The starting design was an 80-residue minibinder with three helices and a short strand near its C-terminus, modelled against the endoribonuclease YbeY from Candidatus Magasanikbacteria.

Target sequence: MSYNIYQSVRYVKLSKKYIESVIETVMVDLKKKNKEISVHLVGDKKMKTMNRIYRKINKTTDVIAFAVQEGRVFDEADLGDIFINVNQVERQAKKQSIPYKEEFARVLIHGILHLNGYDHATEKEEKKMFGIQEKILEKI

Starting binder sequence: MPKTVDEAAEDLIAALRRSPDDRDPAVRRARDAFRRAFARETGERDLDVTRAGARAGRRLFFRMLQLQRGDVRVFIRDRR

A model of the two together, with the target as the first chain:
Amino acid sequence: MSYNIYQSVRYVKLSKKYIESVIETVMVDLKKKNKEISVHLVGDKKMKTMNRIYRKINKTTDVIAFAVQEGRVFDEADLGDIFINVNQVERQAKKQSIPYKEEFARVLIHGILHLNGYDHATEKEEKKMFGIQEKILEKI
Amino acid sequence: MPKTVDEAAEDLIAALRRSPDDRDPAVRRARDAFRRAFARETGERDLDVTRAGARAGRRLFFRMLQLQRGDVRVFIRDRR
Repeated sequence: MSYNIYQSVRYVKLSKKYIESVIETVMVDLKKKNKEISVHLVGDKKMKTMNRIYRKINKTTDVIAFAVQEGRVFDEADLGDIFINVNQVERQAKKQSIPYKEEFARVLIHGILHLNGYDHATEKEEKKMFGIQEKILEKI
Repeated sequence: MPKTVDEAAEDLIAALRRSPDDRDPAVRRARDAFRRAFARETGERDLDVTRAGARAGRRLFFRMLQLQRGDVRVFIRDRR
């Protein structure tokens, strides 16, 4: 299992070891140990700009995932990239009165599920994806 | 006046559509203009300051290239 962690914000309130443990737990649970992902820790400004460029929406969000389509690239091990807005995640954790570690893990699991072909476009898809997400989160 | 990040992104998309090759000089010029415009808007200099920041910037460009080729889907968590 391969992963890269990039950081474009000065401070992240989580250890690299913790973030790695979340990635490993999810990828083991999904039986994707032979795959590679990249996780980018970013802030509000970068996320707002990315959201505008890719979605034409001039506002921030908590996660953007670029999921490589199956059979579309030479390197079949590469699942794609996940960009997590650590500022937004912190605000969401505070608003929900939950630990920052928990909300961060939930958002990261969500992004990894998208890279593995899960979606939530319908109510049925949403229930399945969020059910898997929360079950994996219990193992963190 | 320097290009906005939106203008630079459109130029990069156009260059990639003509030649989806990151070795093409026109693609490389458009990429460099996009990276500069992105840094100006975000205030982030990590694309040029550290090796890790430079690698992160190249991955963003690479995903934009792949998007133009239909090799990736983009998921954004939205309130809707």

The binder's first two helices and the following loop lay against the target helix bearing K46, T49 and I53. Its third helix reached target Y6, Y54 and D81, while its strand paired with the target's backbone at A65 and A67. All structures and binding effects described here were computed rather than measured, so even the plausible ones remain predictions.

## Variant 1: I76V

I76V was computed to be favorable and became the running best. In the loop after the binder's strand, isoleucine had touched target R55, T61 and I64, whereas the smaller valine touched only R55. Binder R77 gained a salt bridge to target E103, so the trimmed side chain may have let the tail settle differently.

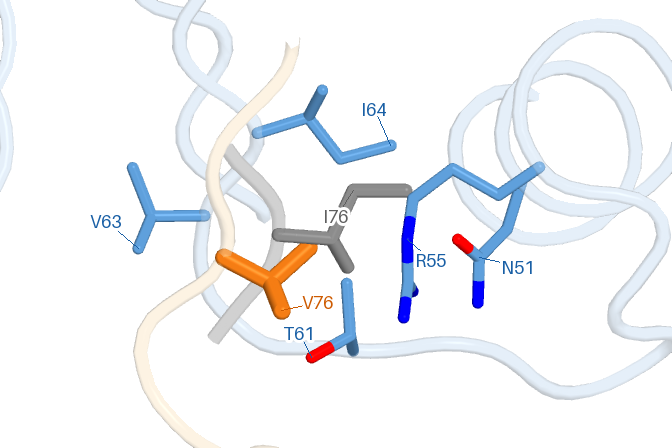
I76V near target R55, T61 and I64, with the old side chain gray, the new one orange and target residues blue. In every panel, a dashed line is a polar contact in that particular model; the text goes by what most predictions agree on, which may be fewer bonds.

## Variant 2: T42V+A56F

T42V+A56F was predicted to destabilize the complex strongly. Valine removed a hydroxyl from the binder loop and shifted its contacts from target K46 and T49 to K45 and K46. In the third helix, A56 had rested against target Y6, but phenylalanine reached K46, M50 and F83. The ring may have crowded the interface, though the two effects could not be separated.

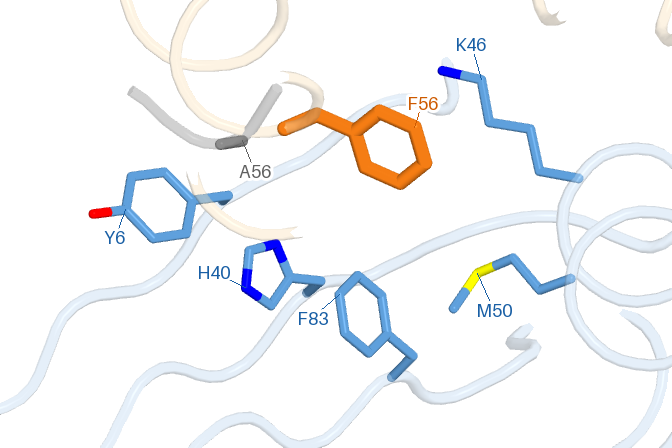
A56F among target Y6, K46, M50 and F83.

## Variant 3: A56F+D71E

Pairing the two replacements in A56F+D71E was computed to be highly unfavorable. Binder A56 had adjoined target Y6, and D71, just before the strand, had contacted target Q69 and R72. The variant could not be placed reliably, leaving no new contacts to interpret.

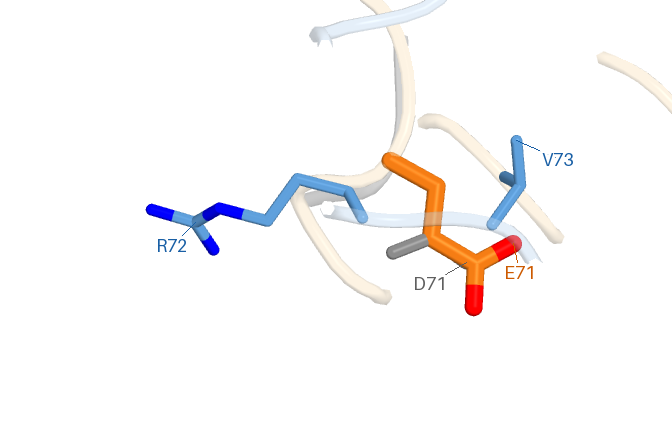
D71E beside target R72 and V73.

## Variant 4: E41Y+R55H

With E41Y+R55H came a large predicted destabilization and no dependable binding arrangement. Binder E41 had hydrogen-bonded to target T49 and formed a salt bridge with R52, while binder R55 had lain against target Y6. Tyrosine gave up the negative charge and histidine shortened the reach, and either could have mattered.

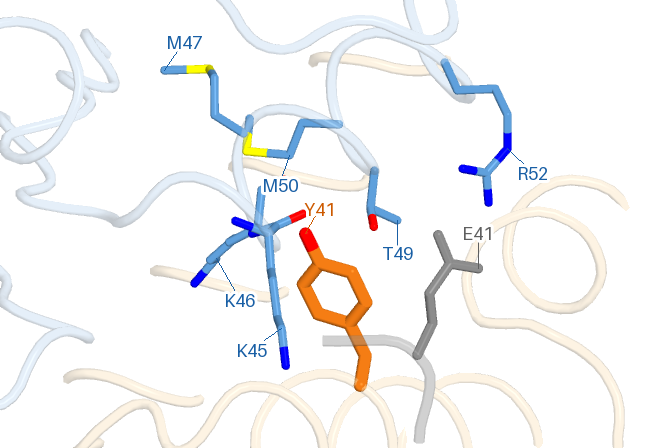
E41Y near target K46, T49 and R52, with the variant laid onto the earlier design's pose.

## Variant 5: A56F+D78E

A56F+D78E was also computed to be very unfavorable, and its placement was uncertain. Binder D78, in the tail, had made no lasting target contact, and glutamate preserved its charge. Suspicion therefore fell on the added bulk at binder position 56, beside target Y6.

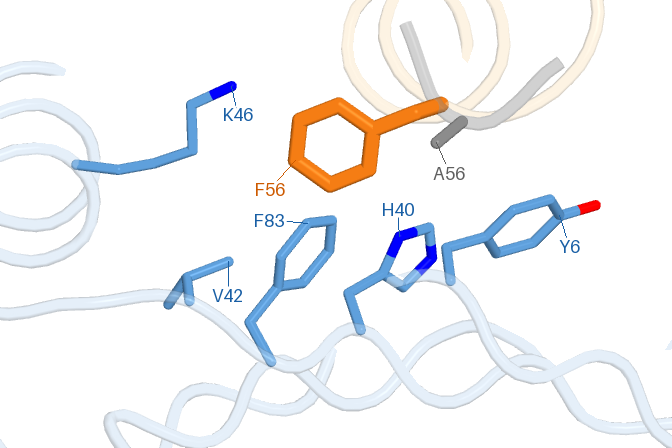
A56F near target Y6, H40 and F83.

## Variant 6: E41D+T42D

E41D+T42D was predicted to stabilize the complex and joined I76V in the running best. Binder position 41 traded its salt bridge with target R52 for one with K46, kept its hydrogen bond to T49 and added a backbone hydrogen bond to K45. At binder position 42, threonine had simply touched target K46, whereas aspartate paired with its charge.

Binder F38 and A39 also gained backbone hydrogen bonds to target K46. An acidic loop plausibly suited these lysines, although the credit belonged to the pair of replacements together.

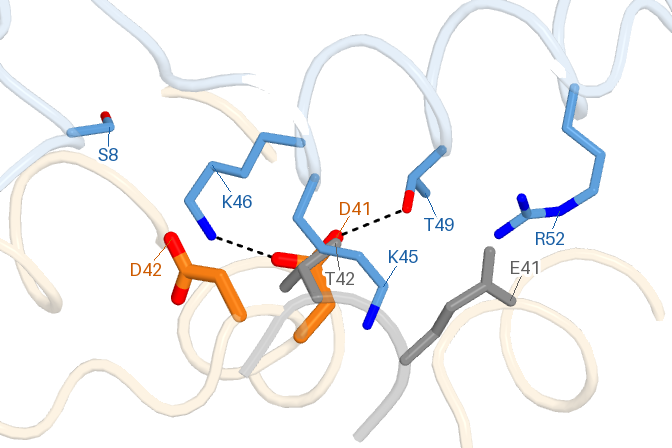
E41D+T42D near target K45, K46, T49 and R52.

## Variant 7: R51E+A56F

The combination R51E+A56F was computed to be strongly unfavorable. Position 51, in the binder's third helix, made no persistent target contact with either side chain. Binder A56 had only grazed target S8, H40 and F83, while phenylalanine pressed against V42, K46, M50 and F83. Binder F38 and A39 lost their backbone hydrogen bonds to target K46, suggesting that the ring displaced useful interactions.

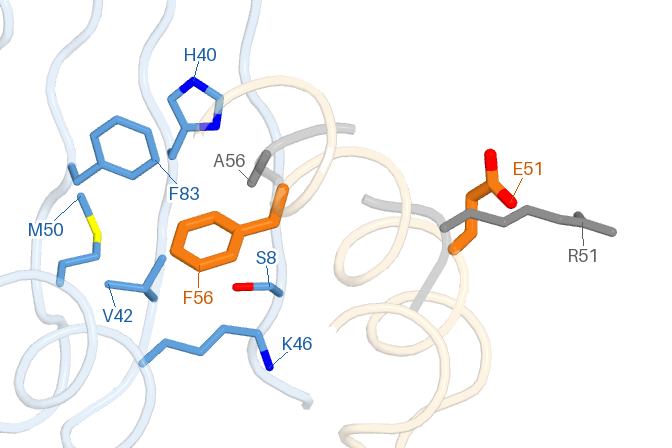
R51E+A56F with target H40, V42, K46, M50 and F83.

## Variant 8: R51E

On its own, R51E was predicted to destabilize the complex, though less than with A56F. Direct contacts did not explain this, since neither side chain steadily engaged the target. Binder A52 and G53 lost backbone hydrogen bonds to target S8, so the charge reversal may have acted by shifting the helix.

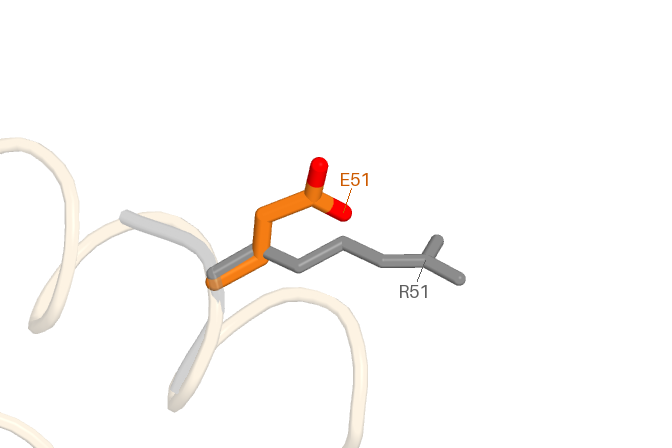
R51E, with no target residue close enough to be drawn.

## Variant 9: D42V+D71E

D42V+D71E was computed to be unfavorable. Binder D42 had formed a salt bridge with target K46, but valine merely brushed K45. Binder E71 kept the backbone hydrogen bond to target Q69 and added contact with V73, while losing the salt bridge to R72. Either lost charge pair could have contributed.

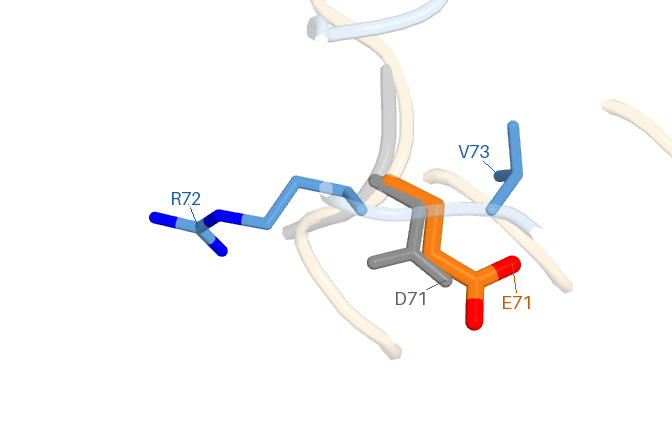
D71E next to target R72 and V73.

## Variant 10: L67R

For L67R, the prediction was a less stable complex. Leucine in the binder's third helix had rested against target Y54. Arginine kept that contact and added a hydrogen bond to the tyrosine's backbone, but binder hydrogen bonds to target S8 and S38 disappeared. A compact, nonpolar side chain seemed to suit this aromatic surface better.

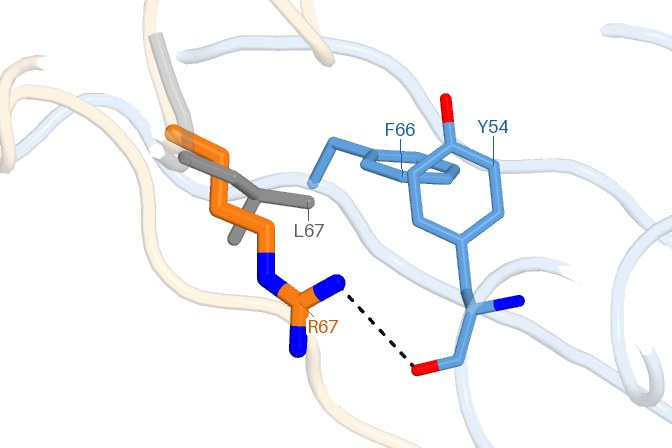
L67R near target Y54 and F66.

## Variant 11: D42V+A56F

D42V+A56F was predicted to destabilize the complex severely. Binder V42 touched target K45 and K46 without aspartate's salt bridge, and F56 again reached K46, M50 and F83, where alanine had made little contact. Binder F38, A39 and D41 all lost polar bonds to target K46. Every variant containing A56F had fared very poorly, which implicated the ring even though it was never tried alone.

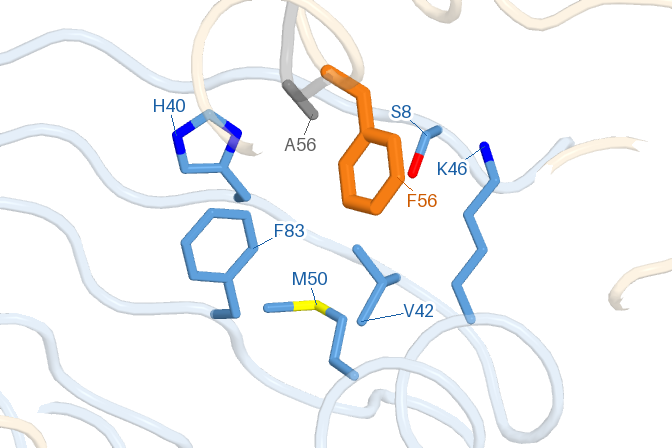
A56F surrounded by target V42, K46, M50 and F83.

## Variant 12: R73P

R73P was computed to be markedly unfavorable. In the binder's strand, arginine had made a backbone hydrogen bond with target A67 and a salt bridge with D119. Proline, lacking both a backbone NH and a charge, made neither and only skimmed target A67 and Q69. Binder D71 also lost its backbone bond to target Q69, consistent with disrupted strand pairing.

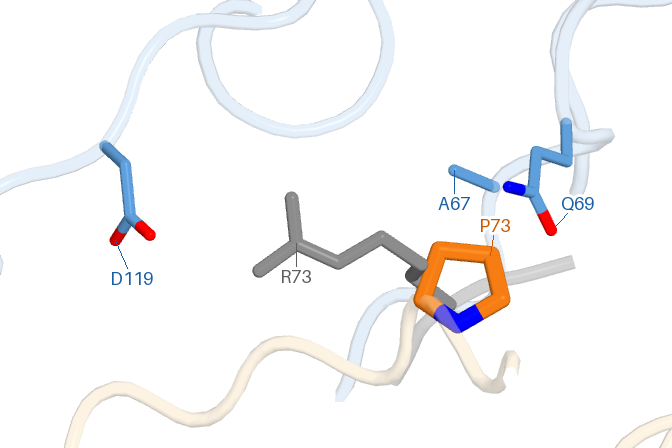
R73P beside target A67, Q69 and D119.

## Variant 13: F38L+F75Y

A large destabilization was predicted for F38L+F75Y, and no trustworthy placement emerged. Binder F38, in the second helix, had covered target K46, T49 and M50, while F75, in the strand, had met A67, H114 and D119. Leucine offered less surface and tyrosine added a hydroxyl, but which mattered remained unresolved.

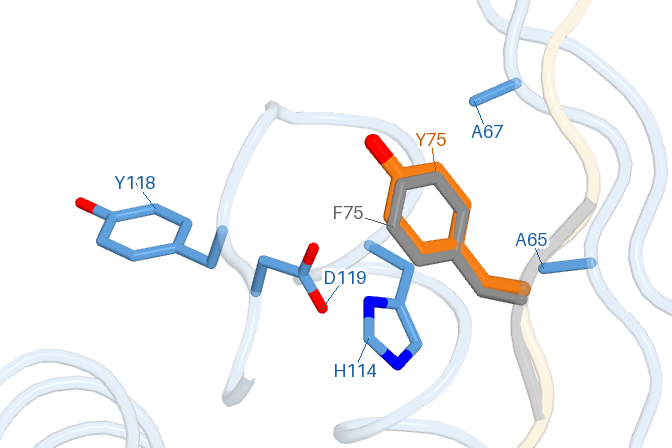
F75Y near target A67, H114, Y118 and D119.

## Variant 14: R59M

R59M was computed to be unfavorable. From the binder's third helix, arginine had hydrogen-bonded to target S38 and formed a salt bridge with D81. Methionine still touched target D81 but made neither bond, suggesting that a long, flexible chain was insufficient without the charged tip.

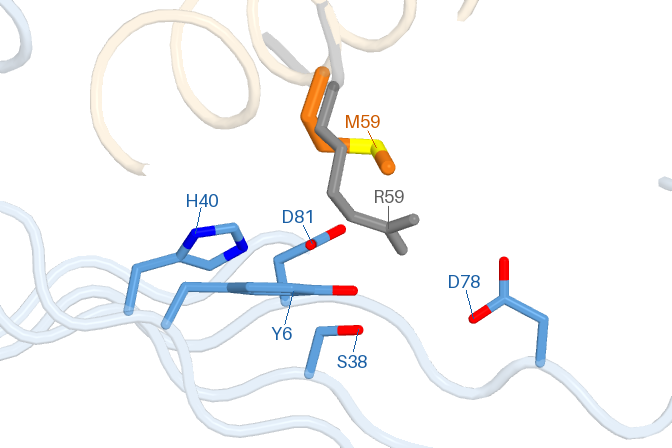
R59M near target S38, H40 and D81.

## Variant 15: R59Y

At the same position, R59Y was predicted to destabilize the complex greatly, leaving its placement in doubt. Like methionine, tyrosine could not replace binder R59's salt bridge to target D81. Its rigid ring may also have fitted poorly near target S38.

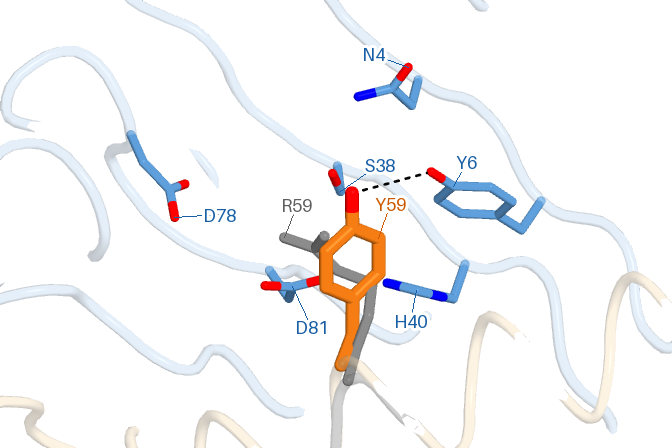
R59Y near target Y6, S38, H40 and D81.

## Variant 16: D71E

D71E alone was computed to be about neutral and was not carried forward. Glutamate kept the backbone bond to target Q69, lost the salt bridge to R72 and gained contact with V73. That bridge thus seemed dispensable, pointing to A56F and D42V as the likelier causes of the losses in variants 3 and 9.

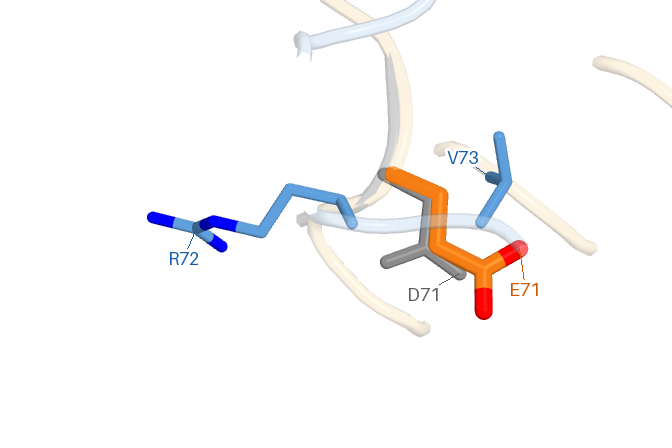
D71E alongside target R72 and V73.

## Variant 17: D41E+D71E

D41E+D71E left predicted stability essentially unchanged, so the running best stood. Binder E41 kept the hydrogen bond to target T49 and touched K45 and K46, but lost aspartate's polar bonds to those lysines. Binder E71 again exchanged its salt bridge with target R72 for contact with V73. With binder D42 present, either acid appeared acceptable at position 41.

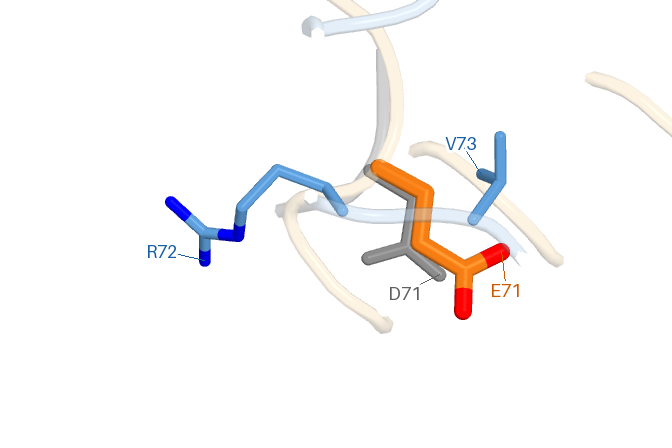
D71E with target R72 and V73.

## The final design and what the target favors

The best design overall carried E41D+T42D+I76V. It was computed to be far more favorable than the start, with a confidently predicted interface.

Final binder sequence: MPKTVDEAAEDLIAALRRSPDDRDPAVRRARDAFRRAFARDDGERDLDVTRAGARAGRRLFFRMLQLQRGDVRVFVRDRR

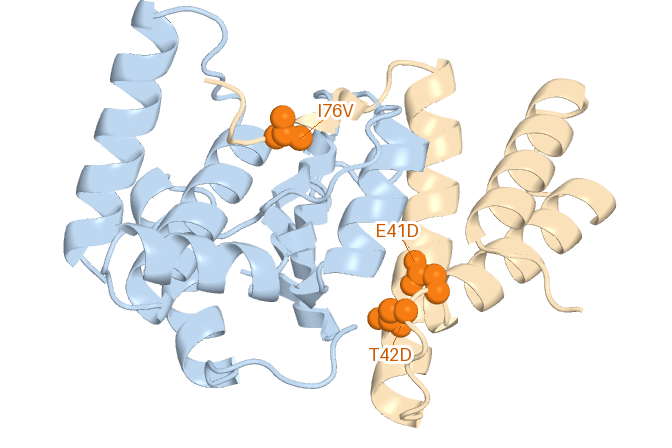
The final complex, with the target pale blue, the binder pale orange and side chains that differ from the start as orange spheres.

The predictions favored an acidic binder loop facing target K45 and K46, with aspartate at 42 and either acid at 41. Along the binder's third helix, they favored a small residue at 56, arginine at 59 for target S38 and D81, and leucine at 67 against target Y54. Binder R51 was worth keeping despite its lack of steady contact.

At the binder's C-terminal end, the models favored intact strand pairing with target A65 and A67, arginine at 73 toward target D119, and valine over isoleucine at 76, while position 71 accepted either acid. The binder's phenylalanines at 38 and 75 were best retained, though they were only changed together. The predictions argued against a bulky ring at binder position 56, uncharged replacements at 59, valine at 42 and proline within the strand.